Side-chain swaps in an antibody Fv against HslJ

This site on the heat-shock protein HslJ from Psychromonas sp. psych-6C06 posed a mixed chemical problem. A loop rich in lysine and arginine ran beside greasy methionines, a phenylalanine and a serine-rich helix, so a binder had to accommodate charge, backbone polar groups and nonpolar surface at close quarters.

Target sequence: MRTIKMKFASIALLSVSTLLFACSNEANNIAPLALKDIQKQWQLTSIDGKTLETESTLSIDEQAKASGNLGCNNFFGVVELDTNKVRIDKMGSTRKMCEPQVNDIEMSVSSTLSNWSEVSIKDQQLLLTGDKHTLTYSLK

Starting Fv: VH: QVQLVQSGAEVKKPGSSVKVSCKASGYTFTDYYINWVRQAPGQGLEWIGQIDLDDGKANYNAKFQGRVTITVDKSTTTAYMELSSLRSEDTAVYFCAGPDIEEEGTIKEYWGQGTTVTVSS VL: DIQMTQSPSSLSASVGDRVTITCKASQDIIKYLAWYQQKPGKAPKFLIYYADNPQWGVPDRFSGSGSGTDFTLTISSLQPEDFATYFCQQLWYGGLTFGQGTKLEIK

This is the structural model for those sequences.
């Protein structure tokens, strides 16, 4: 199993001064994502702010294995989480030919998932911001 | 276990048609697809087309559009590839192939044994 | 259609050699590329999916790399059973085309 390291918020930056109280308050507002925070079943709701009609899913299990559907093809891989970035390593998918519009969705999703993307959770939505696309998932 | 078993060798005259079958056993037929690929003697692999086993929609290499029909019979778990207006250059071994996804999330791809089609006068 | 060009067309190598075969796509296919091994008289065998993921049961000496348009299959220490022809295939769209093949001969 791959070990995921999360950096704790920079509370200690004020330890040189007598302002440790202020650092503790700010650290409690924003915590780094842990793998358990994303180990859920997700449904893709938008790409670059545009809502989808096509079903696309991402599930992450207890062993950090990813699986789901890109739009018509199934995929799998292993989640790597490093601070505030995520990718699916060793990603593979089935090779069915899809309708053109679905193929474009699969391209955007697979390229974002297979490369390092910034990851955050906002309002119970999982946001992946890659080089070219931003994916928004909601809990399934 | 998963097997793709193809029909036997065929000898055909130019201008005729051939229909090759590919029977799947041990396969989750409705969730996947079958590719058809051929290989002329001493040559590389050439993709002919693909059929979605659930909805029966086929996609073809443009080179074969108009001469090839790929179909599926769900009741017998058999895919078919029919090539019409045969020419000598259609002499090849014809393969069917399809994926299987194991429960551990790995992909395996299974190939039929091949069907030799010889087109000669 | 997306065209796939393999290099070299053939090569000779000795047992224990490191062998590299390349495949170039005519347009960006991300990592939608597969590698196949075919021995004489046999059906092709699927080796690598999504450019760099070995299929189950493929020996560790086989690896794939690349993305976009340039892809590589590497055999780190050639074995006698690796004598075969190797094909890449694009899986992006428009016909799922194969490269022309690379024939690997054992010296």
């Amino acid at each position: 199993m791959r070990t995921i390291k999360m950096k704790f918020a920079s509370i200690a930056l004020l330890s040189v001064s007598t302002l440790l109280f202020a650092c503790s308050n700010e650290a409690n507002n924003i915590a780094p994502l842990a793998l358990k925070d994303i180990q859920k079943q997700w449904q893709l709701t938008s790409i670059d702010g545009k809502t989808l009609e096509t079903e696309s899913t991402l599930s992450i299990d207890e062993q950090a294995k990813a699986s789901g559907n890109l739009g018509c093809n199934n995929f799998f891989g292993v989640v790597e989480l490093d601070t505030n970035k995520v990718r699916i390593d060793k990603m593979g998918s089935t090779r069915k030919m899809c309708e053109p519009q679905v193929n474009d969705i699969e391209m955007s999703v697979s390229s974002t998932l297979s490369n390092w993307s910034e990851v955050s959770i906002k309002d119970q939505q999982l946001l992946l911001t890659g080089d070219k696309h931003t994916l928004t998932y909601s809990l399934k | 276990q998963v097997q793709l078993v193809q029909s036997g060798a065929e000898v055909k005259k130019p201008g005729s048609s051939v229909k090759v079958s590919c029977k799947a056993s041990g396969y989750t037929f409705t969730d996947y697809y079958i590719n058809w690929v051929r290989q002329a003697p001493g040559q590389g692999l050439e993709w002919i087309g693909q059929i979605d086993l659930d909805d029966g929609k086929a996609n073809y290499n443009a080179k074969f559009q108009g001469r090839v029909t790929i179909t599926v019979d769900k009741s017998t778990t058999t895919a078919y590839m029919e090539l019409s207006s045969l020419r000598s250059e259609d002499t090849a071994v014809y393969f069917c192939a399809g994926p299987d996804i194991e429960e551990e999330g790995t992909i395996k791809e299974y190939w039929g044994q091949g069907t030799t089609v010889t087109v000669s006068s | 259609d997306i065209q796939m060009t393999q290099s070299p067309s053939s090569l000779s190598a000795s047992v224990g050699d490191r062998v590299t075969i390349t495949c170039k796509a005519s347009q960006d296919i991300i990592k939608y590329l597969a590698w196949y091994q075919q021995k004489p008289g046999k059906a092709p065998k699927f080796l690598i999916y999504y450019a760099d993921n070995p299929q189950w049961g493929v020996p560790d000496r086989f690896s794939g790399s690349g993305s976009g348009t340039d892809f590589t299959l590497t055999i780190s220490s050639l074995q006698p059973e690796d004598f075969a022809t190797y094909f890449c295939q694009q899986l992006w769209y428009g016909g799922l085309t194969f490269g022309q093949g690379t024939k690997l001969e054992i010296k």

All structures and effects here came from a prediction model, not from measurement, and real binding may differ. Binder residues carry HC (heavy chain) or LC (light chain) and are numbered sequentially along each chain; residues without a prefix belong to the target.

1. HC T106S, compared with the starting design, was predicted to preserve affinity. This CDR-H3 position only grazed target Phe76 with either side chain, so the methyl group probably contributed little. The start remained the running best.

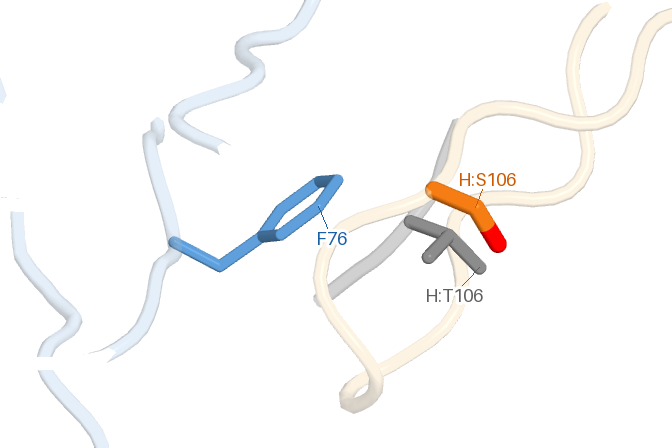
HC T106S near target Phe76, with the old side chain gray, the new one orange and target residues blue. Dashes in these pictures mark polar contacts in a single prediction; the text goes by what most predictions agree on, which may be fewer bonds.

2. In modelled binding, the HC K57L/HC T106S/LC Y50R variant was impaired. In CDR-H2, leucine forfeited the salt bridge from HC Lys57 to target Glu99. In CDR-L2, LC Tyr50 had packed against Met91, whereas arginine merely brushed that area. HC Ser106 still skimmed Phe76 and had been harmless alone, so either or both of the other swaps probably caused the decline.

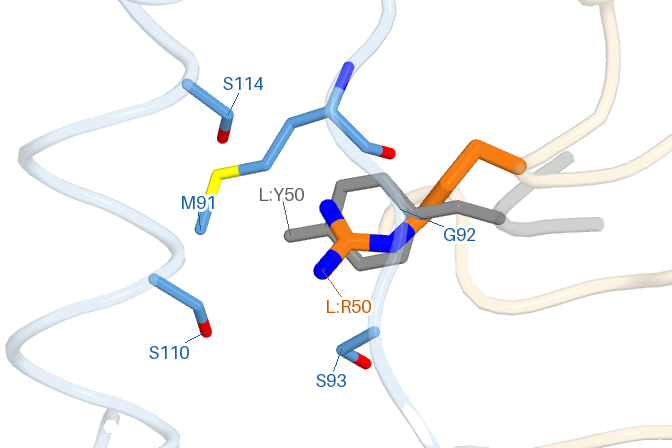
LC Y50R with target Met91, Gly92, Ser93 and Ser110.

3. The swap HC I107W gave a looser predicted hold on the target. In CDR-H3, isoleucine had rested against Phe76 and Ser93; tryptophan lay along Ser93, Thr94 and Arg95, leaving Phe76 to HC Ile101. The bulky indole apparently fitted this spot less well than a compact aliphatic group.

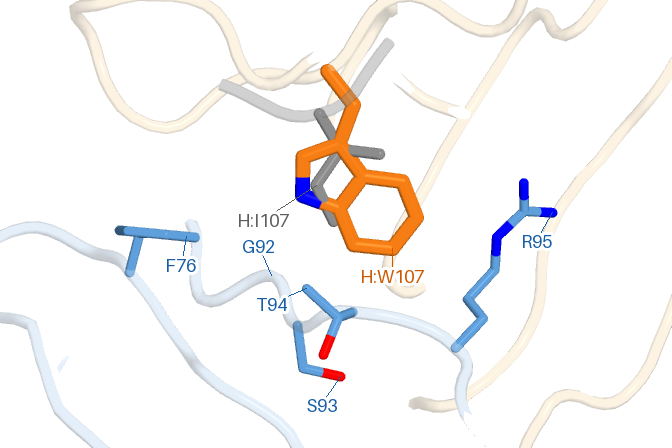
HC I107W with target Phe76, Ser93, Thr94 and Arg95.

4. I'd call LC I30N neutral for predicted binding. The CDR-L1 isoleucine had covered target Met107 and Ser111 on the helix, and asparagine kept only Ser111. LC Tyr93 took up Met107 and HC Asp31 gained a salt bridge to Lys96, which may have compensated. The start was retained.

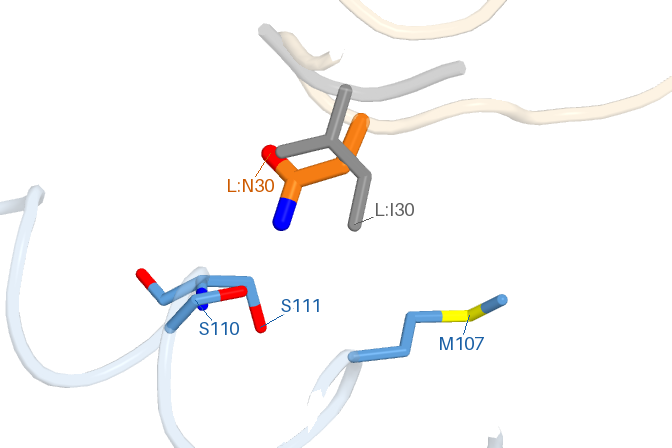
LC I30N beside target Met107, Ser110 and Ser111.

5. With HC Y33E/LC Y32F/LC G94V, binding was expected to be better, and this variant became the running best. In CDR-H1, glutamate kept the tyrosine's hydrogen bond to the Arg95 backbone and its packing on Arg95 and Lys96. In CDR-L1, phenylalanine traded a hydrogen bond to Ser110 for packing against it. CDR-L3 position 94 scarcely reached Met97 before or after. Elsewhere, HC Glu104 gained a salt bridge to Lys65. No single swap could be credited.

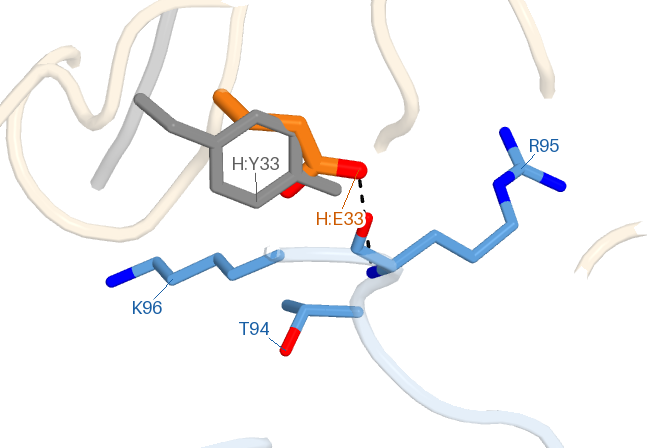
HC Y33E against target Thr94, Arg95 and Lys96.

6. LC D28W left computed binding flat against the running best and was not kept. The CDR-L1 aspartate had paired with target Lys132, while tryptophan found no lasting partner. That outlying salt bridge seemed dispensable, though new Phe76 contacts from HC Ile107 and LC Tyr49 may have offset its loss.

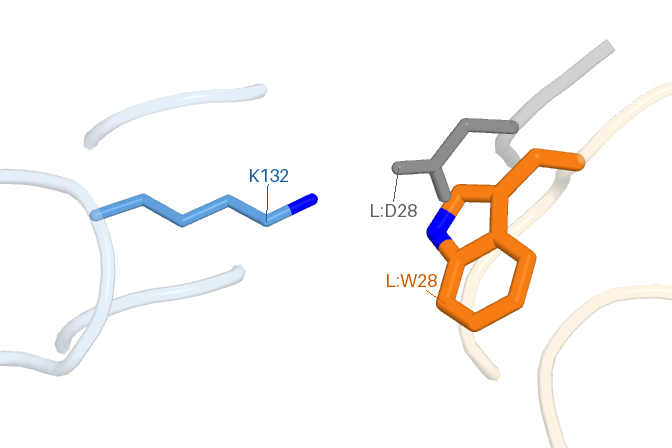
LC D28W and target Lys132.

7. HC E33Y was predicted to enhance affinity and was carried forward. The restored tyrosine kept the Arg95 backbone hydrogen bond and packed along Thr94 as well as Arg95 and Lys96. The pose shifted, bringing LC Phe32 onto Met91 and Ser114, although HC Glu109 lost its salt bridge to Arg95. Even beside two basic residues, a broad ring apparently served better than a negative charge. By inference, the earlier gain had come from one or both LC swaps.

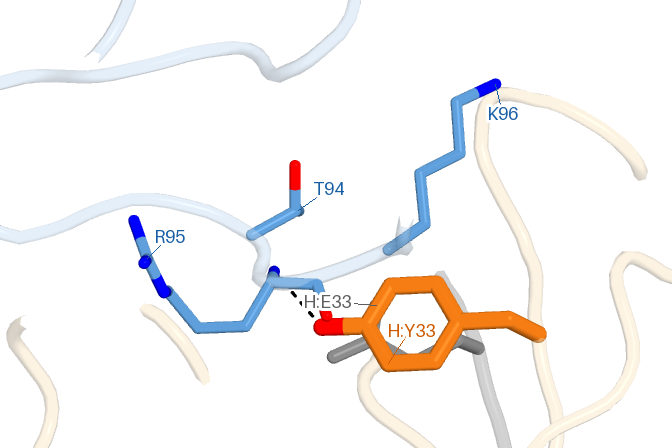
HC E33Y against target Thr94, Arg95 and Lys96.

8. The HC D31N/HC Y33F/LC N53R variant was severely impaired in predicted binding. It yielded no reliable pose, so its contacts could not be read. In CDR-H1, HC Asp31 had lacked a stable partner, but HC Tyr33 had bonded to the Arg95 backbone, which a phenylalanine side chain cannot do. In CDR-L2, LC Asn53 had lain against Lys90, where arginine might be repelled. Both explanations were plausible, and neither was isolated.

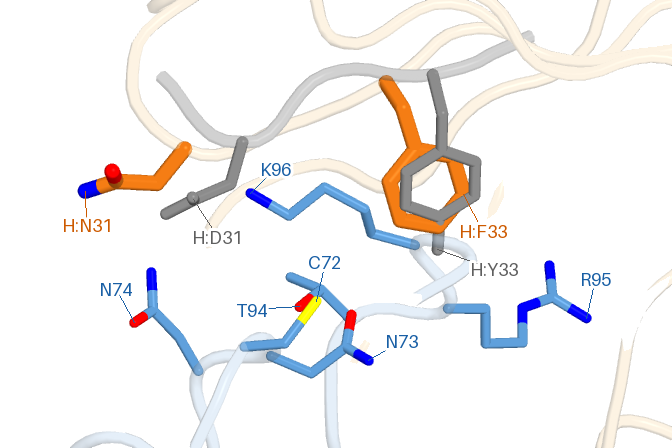
HC Y33F and HC D31N with target Asn74, Thr94, Arg95 and Lys96.

9. HC T106S, tried on the current running best, made the modelled hold neither tighter nor looser and was set aside. Threonine had no consistent contact here, and serine only skirted Phe76, again suggesting a peripheral position.

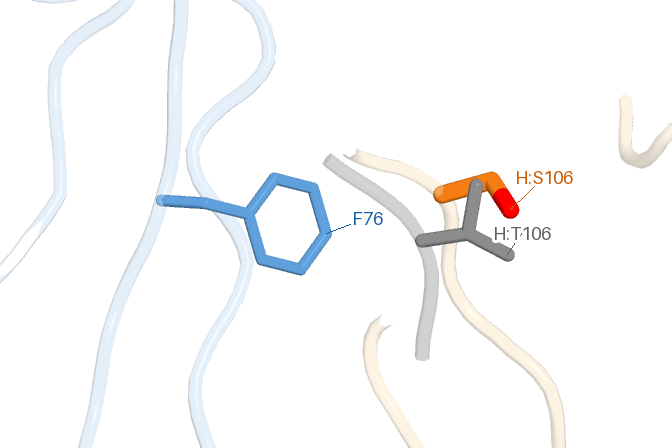
HC T106S near target Phe76.

10. I'd call HC K57Y/HC I107V/LC W92Y a heavy loser for predicted binding. HC Tyr57 gave up the Glu99 salt bridge, while HC Val107 still met Phe76. In CDR-L3, LC Trp92 had spanned Met107, Ser110 and Ser111, but the smaller tyrosine reached only Met107. Lost charge pairing and reduced helix coverage could both have mattered.

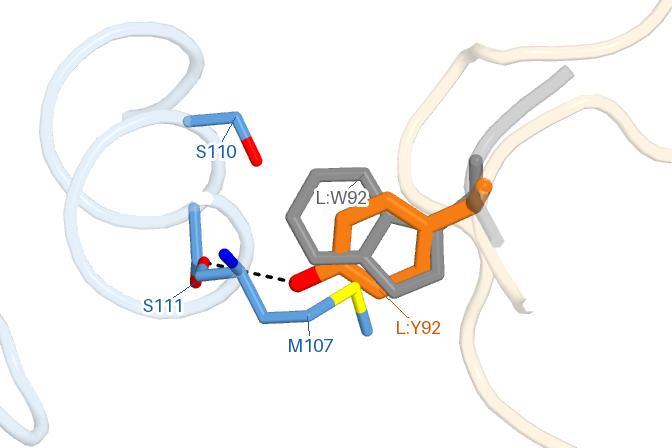
LC W92Y beside target Met107, Ser110 and Ser111.

11. With LC N53T, binding was predicted to be better, making this the new running best. Threonine packed against Lys90, as asparagine had. Nearby, LC Tyr49 gained contact with Met91, though LC Asp52 came close to the like-charged Asp89. The small branched side chain may have helped seat CDR-L2, but the contacts did not clearly explain the gain.

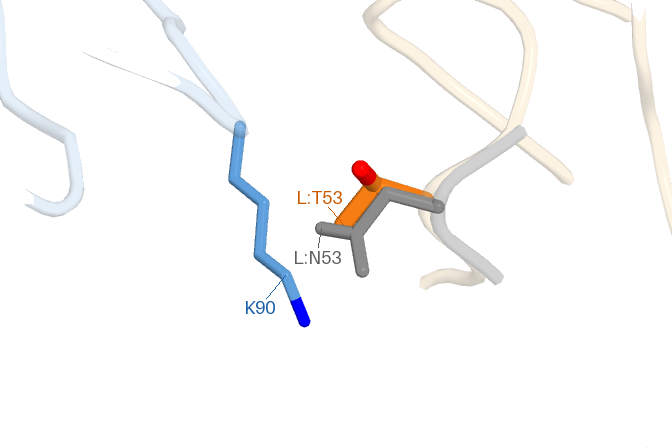
LC N53T beside target Lys90.

12. LC Y49W kept computed binding level with the running best and was not adopted. This framework tyrosine had touched Phe76, Met91 and Gly92; tryptophan touched Phe76 and Lys90. LC Thr53 now hydrogen-bonded to Lys90, while Asp89 lost both its salt bridge with LC Lys31 and its unfavorable neighbor, LC Asp52. These changes seemingly balanced out.

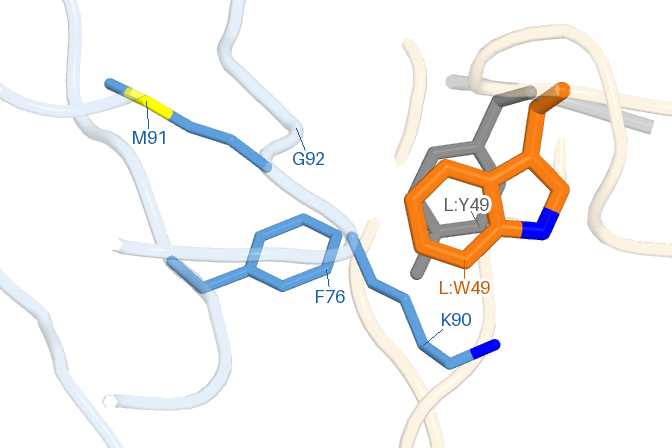
LC Y49W among target Phe76, Lys90, Met91 and Gly92.

13. HC T30S/HC T106S/HC I107L was predicted to preserve affinity, leaving the running best in place. HC position 30, in CDR-H1, had no firm contact either way, and HC position 106 stayed at the fringe of Phe76. HC Leu107 packed on Phe76 as isoleucine had, suggesting that a similarly sized aliphatic group sufficed.

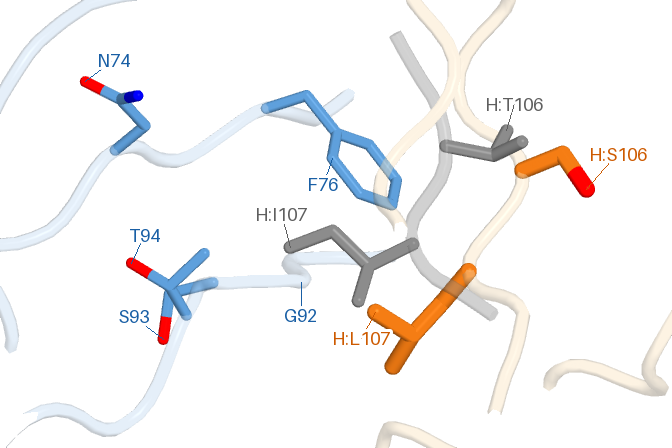
HC I107L and HC T106S near target Asn74, Phe76 and Ser93.

14. In predicted binding, the HC Y33F/LC F32L/LC L91P variant was sharply impaired, and its pose moved. HC Phe33 lost the Arg95 hydrogen bond and retained only Lys96. LC Leu32 let go of Met91 and Ser114. In CDR-L3, LC Leu91 had made a backbone hydrogen bond to Arg95, whereas proline, which constrains the backbone, only packed there. New contacts from HC Asp100 to Thr94 and Arg95 evidently fell short, but blame could not be divided among the swaps.

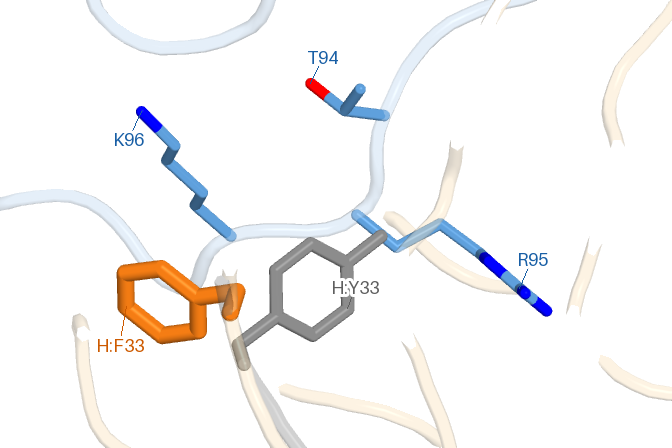
HC Y33F against target Thr94, Arg95 and Lys96.

15. The swap LC Y50N made the modelled hold far looser. Tyrosine had lain across Asp89, Lys90 and Met91; asparagine offered just a hydrogen bond to the Met91 backbone. The pose shifted, LC Lys31 lost its Asp89 salt bridge, and LC Phe32 left Met91 and Ser114. The ring probably anchored this whole patch, consistent with the decline when arginine was among the swaps.

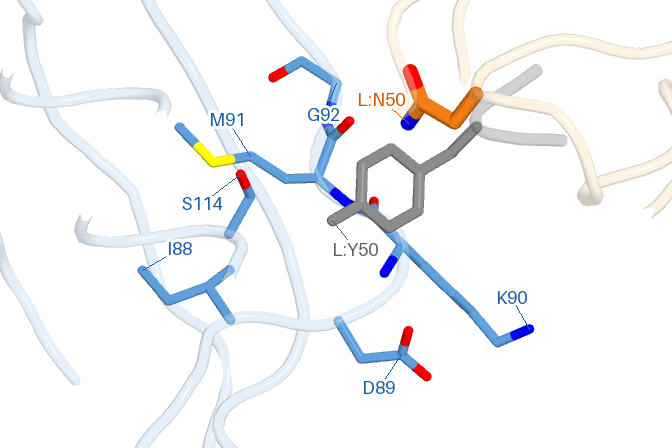
LC Y50N with target Asp89, Lys90, Met91 and Ser114.

The overall best was variant 11, which differed from the start by LC Y32F/LC N53T/LC G94V. It had a confidently modelled interface and far better predicted binding.

Final Fv: VH: QVQLVQSGAEVKKPGSSVKVSCKASGYTFTDYYINWVRQAPGQGLEWIGQIDLDDGKANYNAKFQGRVTITVDKSTTTAYMELSSLRSEDTAVYFCAGPDIEEEGTIKEYWGQGTTVTVSS VL: DIQMTQSPSSLSASVGDRVTITCKASQDIIKFLAWYQQKPGKAPKFLIYYADTPQWGVPDRFSGSGSGTDFTLTISSLQPEDFATYFCQQLWYVGLTFGQGTKLEIK

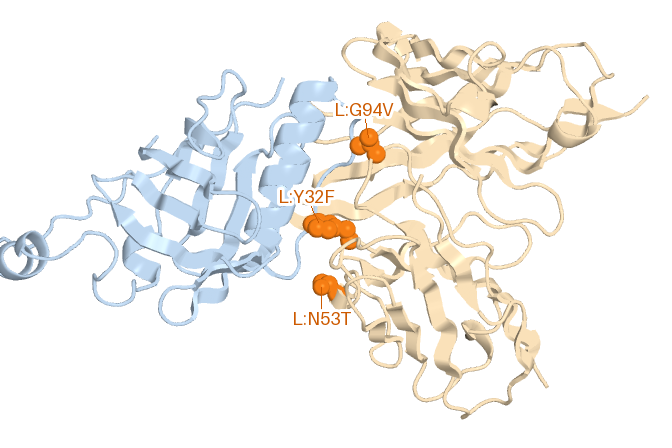
The final complex, with the target pale blue, the binder pale orange and side chains that differ from the start as orange spheres.

For this target, the predictions favored aromatic coverage of the loop and helix, supported by hydrogen bonds. Single swaps argued for tyrosine at HC 33 along Thr94 to Lys96, tyrosine at LC 50 across Asp89 to Met91, and threonine at LC 53 beside Lys90. Phe76 suited a medium aliphatic side chain at HC 107, either isoleucine or leucine.

Evidence from combined swaps favored phenylalanine at LC 32, with valine at LC 94 near Met97, and keeping LC Trp92 on the helix, LC Leu91 at Arg95 and HC Lys57 opposite Glu99. HC Gln50 and HC Asp52, never varied, supplied backbone hydrogen bonds and a Lys96 salt bridge.

The predictions discouraged tryptophan at HC 107, a small polar residue at LC 50 and glutamate at HC 33; with less certainty, they also discouraged removing the HC Tyr33 hydroxyl. HC 106 and LC 28, 30 and 49 tolerated the swaps tried but offered no predicted gain.